# A nanobody interface on an actinomycete core-binding domain protein

The starting design was a 113-residue nanobody modelled against a helical surface of a core-binding (CB) domain-containing protein from Actinomycetes. The target sequence may represent one domain of that protein.

Target: MVGDEYYPDHLLPVIREQEVRYRRFAELREQVLLEYGYNTARAYWGDLEDVFRWAVERDKDVLALTEKDVKQYIALLRRRKYSHNTIRRHVTTLRKLYDELISRGHRNDNPAKRVIVTSVATKPNAV

Starting nanobody: QVQLQESGGGLVQAGGSLRLSCAASGNTRNLAIMGWYRQAPGKEREFVAAITSSGSTRYADSVKGRFTISRDNAKNTVYLQMNSLKPEDTAVYYCASFVEIYWGQGTQVTVSS

The predicted pose of the binder on its target:
Amino acid sequence: MVGDEYYPDHLLPVIREQEVRYRRFAELREQVLLEYGYNTARAYWGDLEDVFRWAVERDKDVLALTEKDVKQYIALLRRRKYSHNTIRRHVTTLRKLYDELISRGHRNDNPAKRVIVTSVATKPNAV
Amino acid sequence: QVQLQESGGGLVQAGGSLRLSCAASGNTRNLAIMGWYRQAPGKEREFVAAITSSGSTRYADSVKGRFTISRDNAKNTVYLQMNSLKPEDTAVYYCASFVEIYWGQGTQVTVSS
Repeated sequence: MVGDEYYPDHLLPVIREQEVRYRRFAELREQVLLEYGYNTARAYWGDLEDVFRWAVERDKDVLALTEKDVKQYIALLRRRKYSHNTIRRHVTTLRKLYDELISRGHRNDNPAKRVIVTSVATKPNAV
Repeated sequence: QVQLQESGGGLVQAGGSLRLSCAASGNTRNLAIMGWYRQAPGKEREFVAAITSSGSTRYADSVKGRFTISRDNAKNTVYLQMNSLKPEDTAVYYCASFVEIYWGQGTQVTVSS
């Protein structure tokens, strides 16, 4: 099952250790992406793959992230120097993922709903 | 490393039906969402229908109620049942896959009035 023909090769080691979480995630990702043309769907697929990997690296279930977790992920994207528009796309894609969970009754909140991506570069805090 | 082969196209009278098939071969590991697109002469390629590995579907408004997409995951094959065909449905129909984006060579559907 894990590591079979339905999963990307570069995730195979992670998938074998996180089979149940990845299977649930991948199914929900397909449902989210179904609404878009293939170019948009490919960009959103990449966004969701990245956040899944981030969650696994922190021993978190990507489907159970909190608002604090989403903010931490966005801070990482800023440290990677992703453009404002790219970061905004990631937040939009995350909102769509959690809206799908809400529609299925698996969750009652969207942890990305109130996350705002500003155009002003983040400066280190003095304190 | 994936090859998509469409079949089932042809000439049909308006109001008739056709069933398209798309067989996938090769390294089919990453075939998650599959679908159909079409391109009429002088027009841009347009979305027709898509289906997830779990069987969820989406249709273009122009074909809802007339076309049905289905898949057989064991055979790596996707089908498009096209009923109540109209001259406007005349196009080359392409099978497509996602996550890895592969396209078939297309199959011609011609609907005569």

All structures were computed, and every statement about binding rests on calculated interface scores, with no experiment behind it. Residues are numbered sequentially along each chain, without an antibody numbering scheme.

In CDR1, binder A32 and I33 rested on target E30, with I33 also reaching L33. In CDR2, T52 lay against target E30 and L34, S53 hydrogen-bonded to E30 through both backbone and side chain, and S56 hydrogen-bonded to Q31. Binder R58 lay across target L34 and E35 and bonded to the backbone of L34 and Y36. In CDR3, F98 contacted target L33, A41, R42 and W45, and V99 also met W45. Binder I101 and the framework residues Y37 and W103 gathered around target Y38.

Each mutant was made from, and compared with, the working design, meaning the highest-ranked sequence up to that point. Substitutions always refer to the binder.

## CDR1 and CDR2 along the target's E30–L34 helix

The S56E, E100D mutant ranked far lower than the starting design and could not be placed reliably on the target. Binder S56 had bonded to target Q31, whereas E100 in CDR3 had no stable contact. A longer, negatively charged side chain at 56 may fit poorly near target E35, although its effect was not separated from that of E100D.

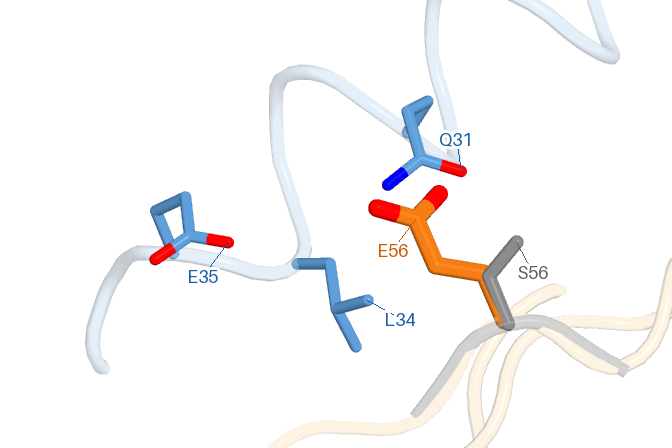
S56E overlaid on the earlier pose near target Q31, L34 and E35, with the old side chain gray, the new one orange and target residues blue. Dashes in these pictures mark polar contacts in a single prediction; the text counts only contacts that most of the models share.

T52E alone was expected to hurt greatly, and it left the binding pose uncertain. The compact threonine had fitted against target E30 and L34. Glutamate probably brought like charges together at E30 while crowding a charged group against the leucine.

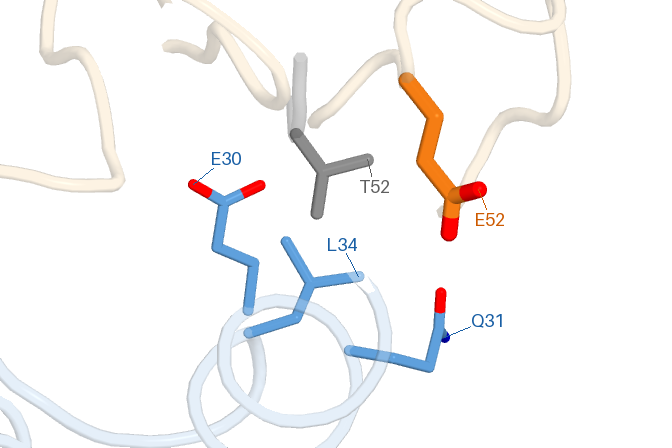
T52E with target E30, Q31 and L34.

Combining L31Y with S56G gave a mutant far inferior by the score, with no dependable pose. Binder L31 in CDR1 had made no lasting contact with the target. Glycine at 56 removed the hydroxyl available to target Q31, but the larger tyrosine could also have disturbed CDR1.

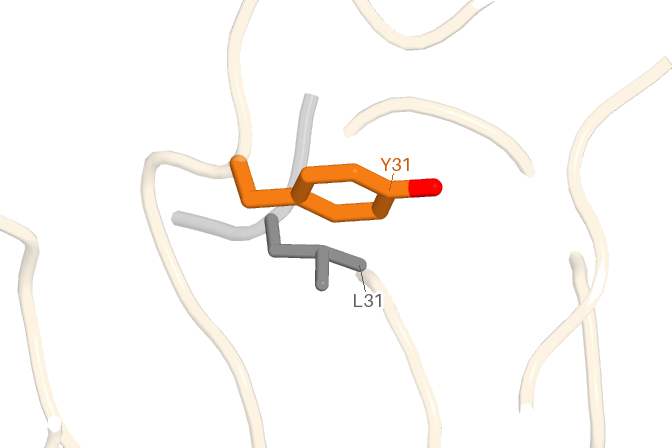
L31Y, with no target residue close enough to be drawn.

I51D with S53H also ranked far lower, and no convincing complex emerged. Binder I51 had only grazed target L34, and this position usually faces into the nanobody fold, where a charge is costly. Histidine at 53 may also have been too bulky to preserve the serine's two-part grip on target E30.

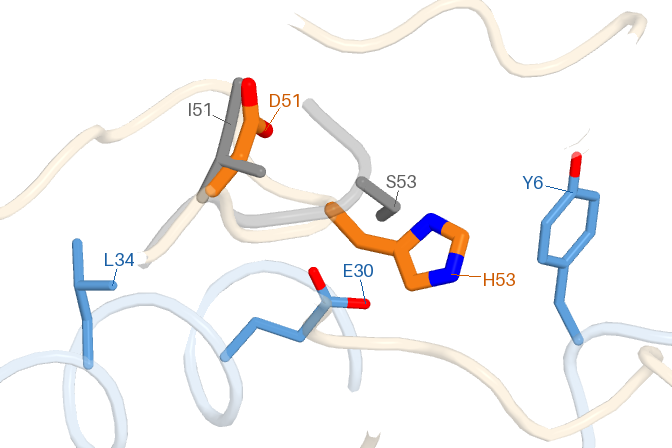
S53H and I51D overlaid on the earlier pose, with target Y6, E30 and L34.

## The CDR3 patch and its neighbouring loops

The R29F, F98W mutant was expected to hurt substantially and had no trustworthy pose. Binder R29 in CDR1 had lacked a steady partner, while F98 had sat among target L33, A41, R42 and W45. The larger indole might have required a different fit, or phenylalanine at 29 might have altered CDR1; this pairing could not distinguish the two.

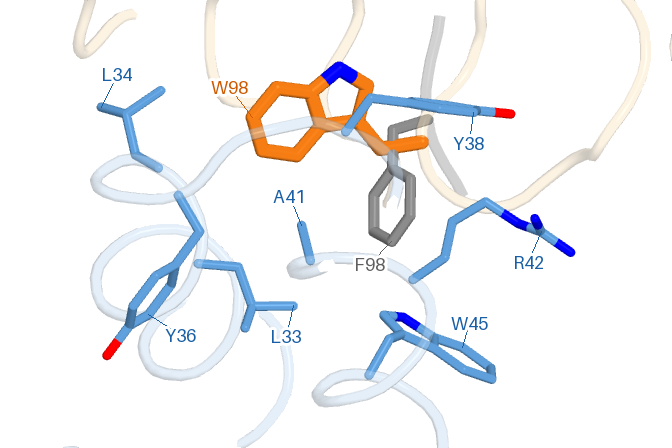
F98W among target L33, L34, Y36, Y38, A41, R42 and W45.

I33Y together with F98Q was far inferior by the score, and its placement was unresolved. Both original binder residues had offered nonpolar surface to target L33. Tyrosine added bulk where I33 also met target E30, and glutamine replaced an aromatic ring with a polar amide. Either could have disrupted the packing.

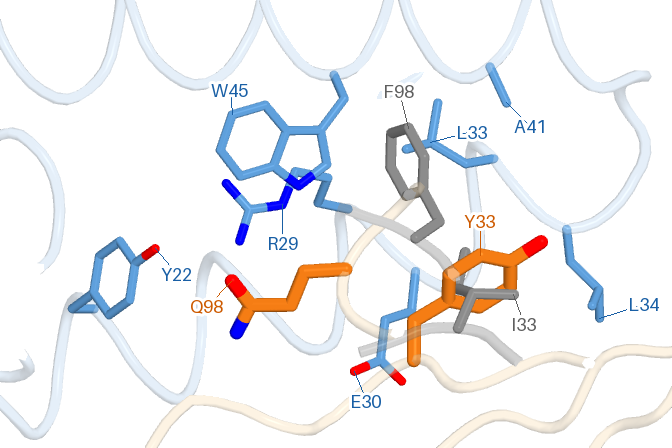
I33Y and F98Q near target E30, L33, L34, A41 and W45.

F98E with V99L ranked far below the working design, again without a reliable pose. Binder F98 and V99 had both touched target W45. Leucine preserved the nonpolar character at 99, so a carboxylate in the largely hydrophobic site of F98 was the likelier problem, though it was not tested alone.

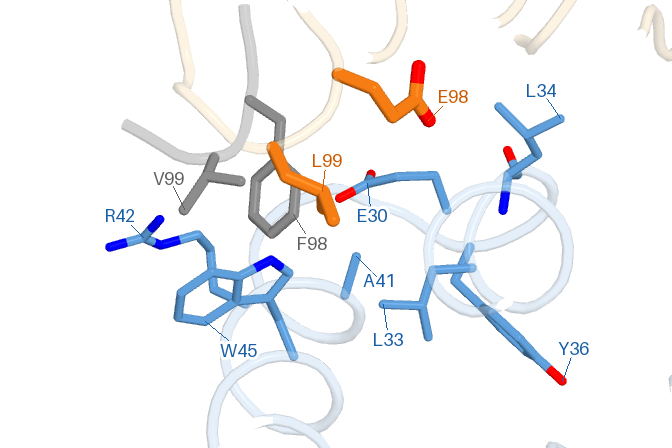
V99L and F98E near target L33, A41, R42 and W45.

The I51V, S56N mutant was expected to hurt severely and gave no well-defined complex. Valine only trimmed a side chain that had hardly touched target L34, and asparagine could in principle still bond to target Q31, so the earlier contacts did not explain so large a drop. The starting design remained the working design.

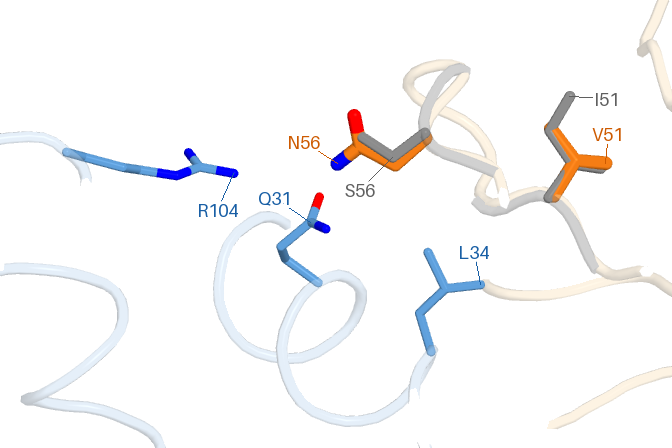
S56N and I51V overlaid on the earlier pose, with target Q31, L34 and R104.

## Contacts around target E30 and Y38

A32G with S53T ranked higher, and the mutant became the working design. Glycine at 32 only brushed target E30, where alanine had packed against it. Threonine at 53 kept both the backbone and side-chain hydrogen bonds to E30 while adding a methyl group. Further away, binder S97 and E100 gained backbone hydrogen bonds to target Y38, and I101 lost its packing there. The pair may have let the nanobody settle slightly differently, but neither substitution could be credited alone.

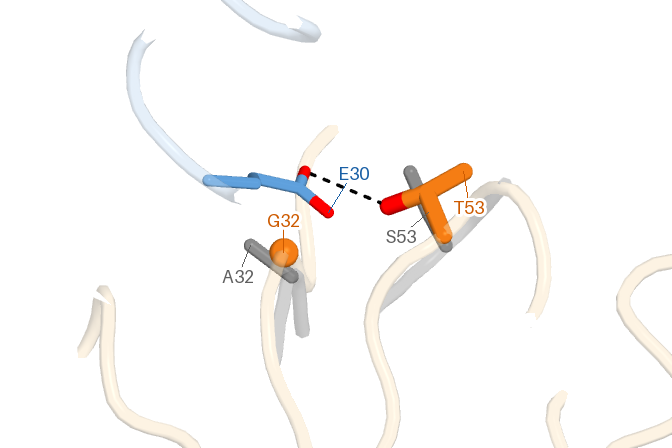
S53T and A32G beside target E30.

R29A left the ranking essentially unchanged and was not kept. Neither arginine nor alanine at this CDR1 position held a steady target contact. The backbone bonds from binder S97 and E100 to target Y38 disappeared without evident cost, suggesting that they contributed little.

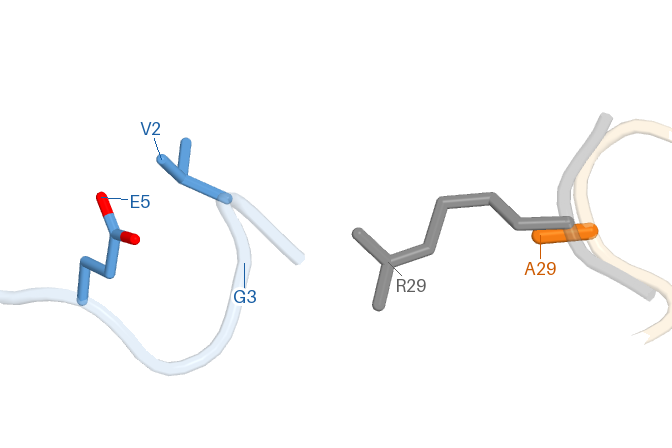
R29A with target V2, G3 and E5.

The F98W, E100N mutant was superior by the score, and both substitutions were carried forward. In the working design, binder F98 had come to rest on target Y38 and A41, and tryptophan kept those partners. Asparagine at 100 made no stable contact, and the backbone bonds from positions 97 and 100 to Y38 were lost. A broader aromatic surface or the removal of a negative charge could have accounted for the gain. Tryptophan at 98 was thus acceptable here, despite the earlier result alongside R29F in the starting sequence.

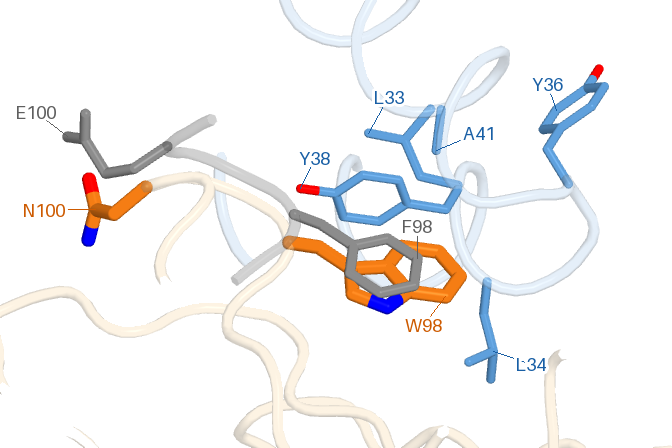
F98W and E100N with target L33, L34, Y36, Y38 and A41.

I101G was expected to help and joined the working design. The CDR3 isoleucine had by then been leaning on target R42, whereas glycine made only glancing contact with Y38 and R42. Binder W103 in the framework gained a hydrogen bond to target Y38. Removing the branched side chain plausibly gave the room or backbone freedom for that bond to form.

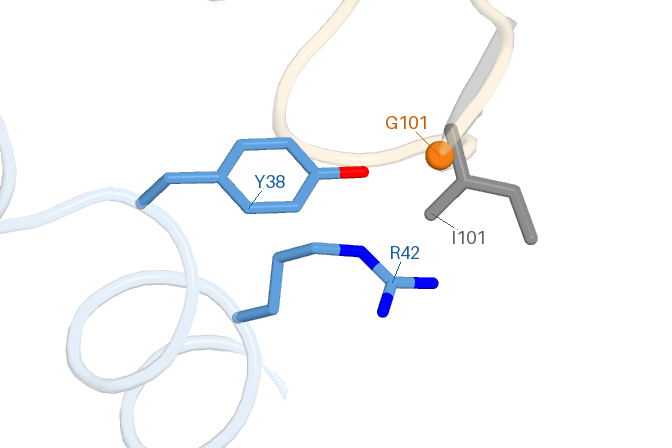
I101G near target Y38 and R42.

## CDR1 and CDR2 from target E27 to G37

I33V with T52V ranked lower and was set aside. Binder I33 had spanned target E30, L33 and L34, but the shorter valine reached only E30. Valine at 52 retained the threonine's contacts with E30 and L34, though without a hydroxyl. New packing of binder Y37 on target Y38 and of binder W98 on target L34 did not make up the difference. Reduced coverage of the two leucines was the most visible candidate cause, although T52V may have contributed.

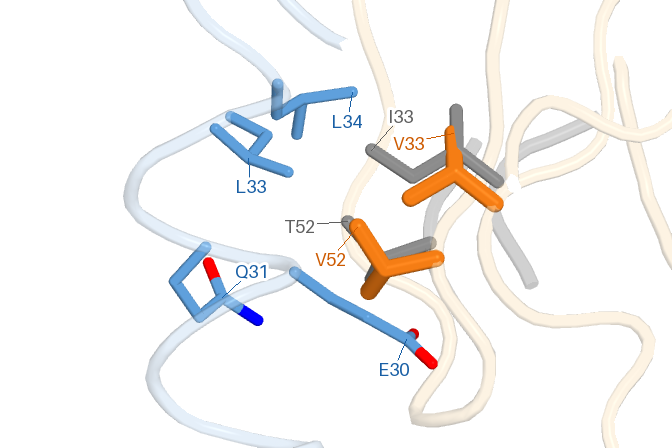
T52V and I33V with target E30, Q31, L33 and L34.

The T53V, R58N mutant was inferior by the score. Valine at 53 kept the backbone bond to target E30 but could only pack where the hydroxyl had bonded. Asparagine at 58 still touched target L34, yet lost the arginine's bonds to the L34 and Y36 backbone and its contact with E35. Binder W98 picked up a contact with target G37. The missing hydrogen bonds at one or both positions probably explained the decline.

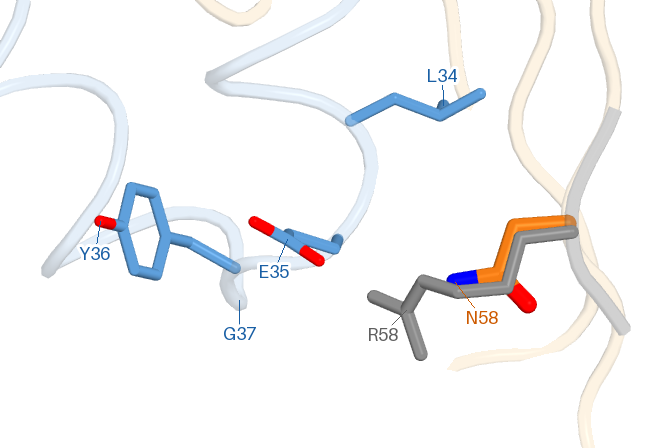
R58N with target L34, E35, Y36 and G37.

S54R ranked about level with the working design and was not adopted. The CDR2 serine had scarcely reached target E27, while arginine packed against it and formed a salt bridge. At the rim of the interface, that attraction may have been offset by the cost of desolvating and ordering a long side chain.

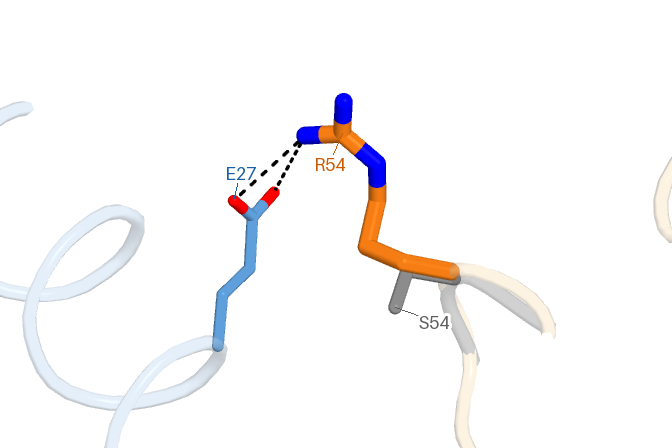
S54R beside target E27.

T53R with R58Y was expected to hurt greatly, and no pose could be assigned with confidence. Although arginine complements the charge of target E30, it may have been too long for the space threonine had occupied. Tyrosine at 58 was unlikely to reproduce the guanidinium's bonds to the target backbone at L34 and Y36. The working design stayed as it was.

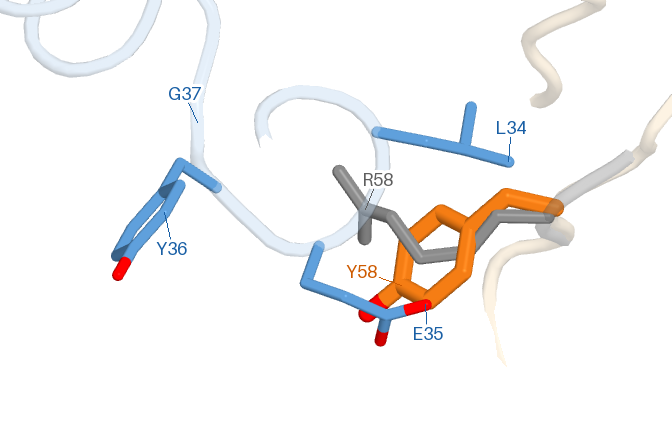
R58Y overlaid on the earlier pose, with target L34, E35, Y36 and G37.

## The assembled interface

The best design overall carried A32G, S53T, F98W, E100N and I101G. It ranked far higher than the start, and its interface was predicted with confidence.

Final nanobody: QVQLQESGGGLVQAGGSLRLSCAASGNTRNLGIMGWYRQAPGKEREFVAAITTSGSTRYADSVKGRFTISRDNAKNTVYLQMNSLKPEDTAVYYCASWVNGYWGQGTQVTVSS

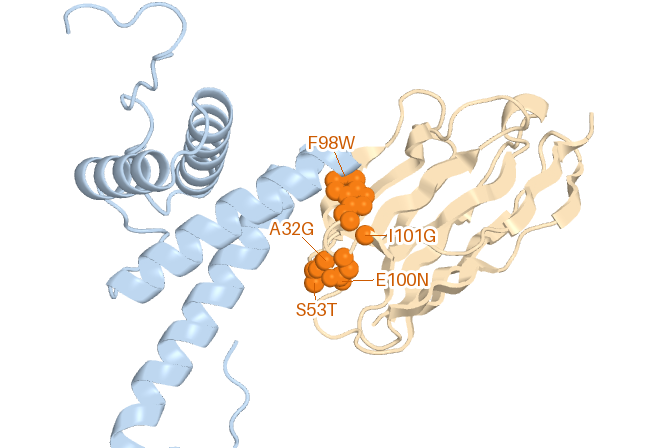
The whole final complex, with the target pale blue, the binder pale orange and side chains that differ from the start as orange spheres.

Along the target's E30–L34 helix, the predictions favored a branched hydrophobic residue at binder 33 long enough to reach L33 and L34, compact threonine at 52, and a small hydroxyl-bearing residue at 53 to bond with E30. They also favored keeping binder S56 opposite target Q31 and binder R58 against the L34 and Y36 backbone. Every mutant altering 33, 56 or 58 ranked lower, though each included a second substitution.

Around target Y38, the predictions favored an aromatic residue at binder 98, with tryptophan covering Y38 and A41 and bonding through its backbone to R42. Binder V99 lay on target W45, and glycine at 101 accompanied a framework W103 that both packed on and bonded to Y38.

The clearest thing to avoid was glutamate at binder 52, facing target E30. Paired substitutions also argued against bulky residues at 53 and polar or charged residues at 98. An added salt bridge to target E27 brought no predicted benefit, so the models favored close fit and well-placed hydrogen bonds at the centre of the site over extra charge pairing at its edge.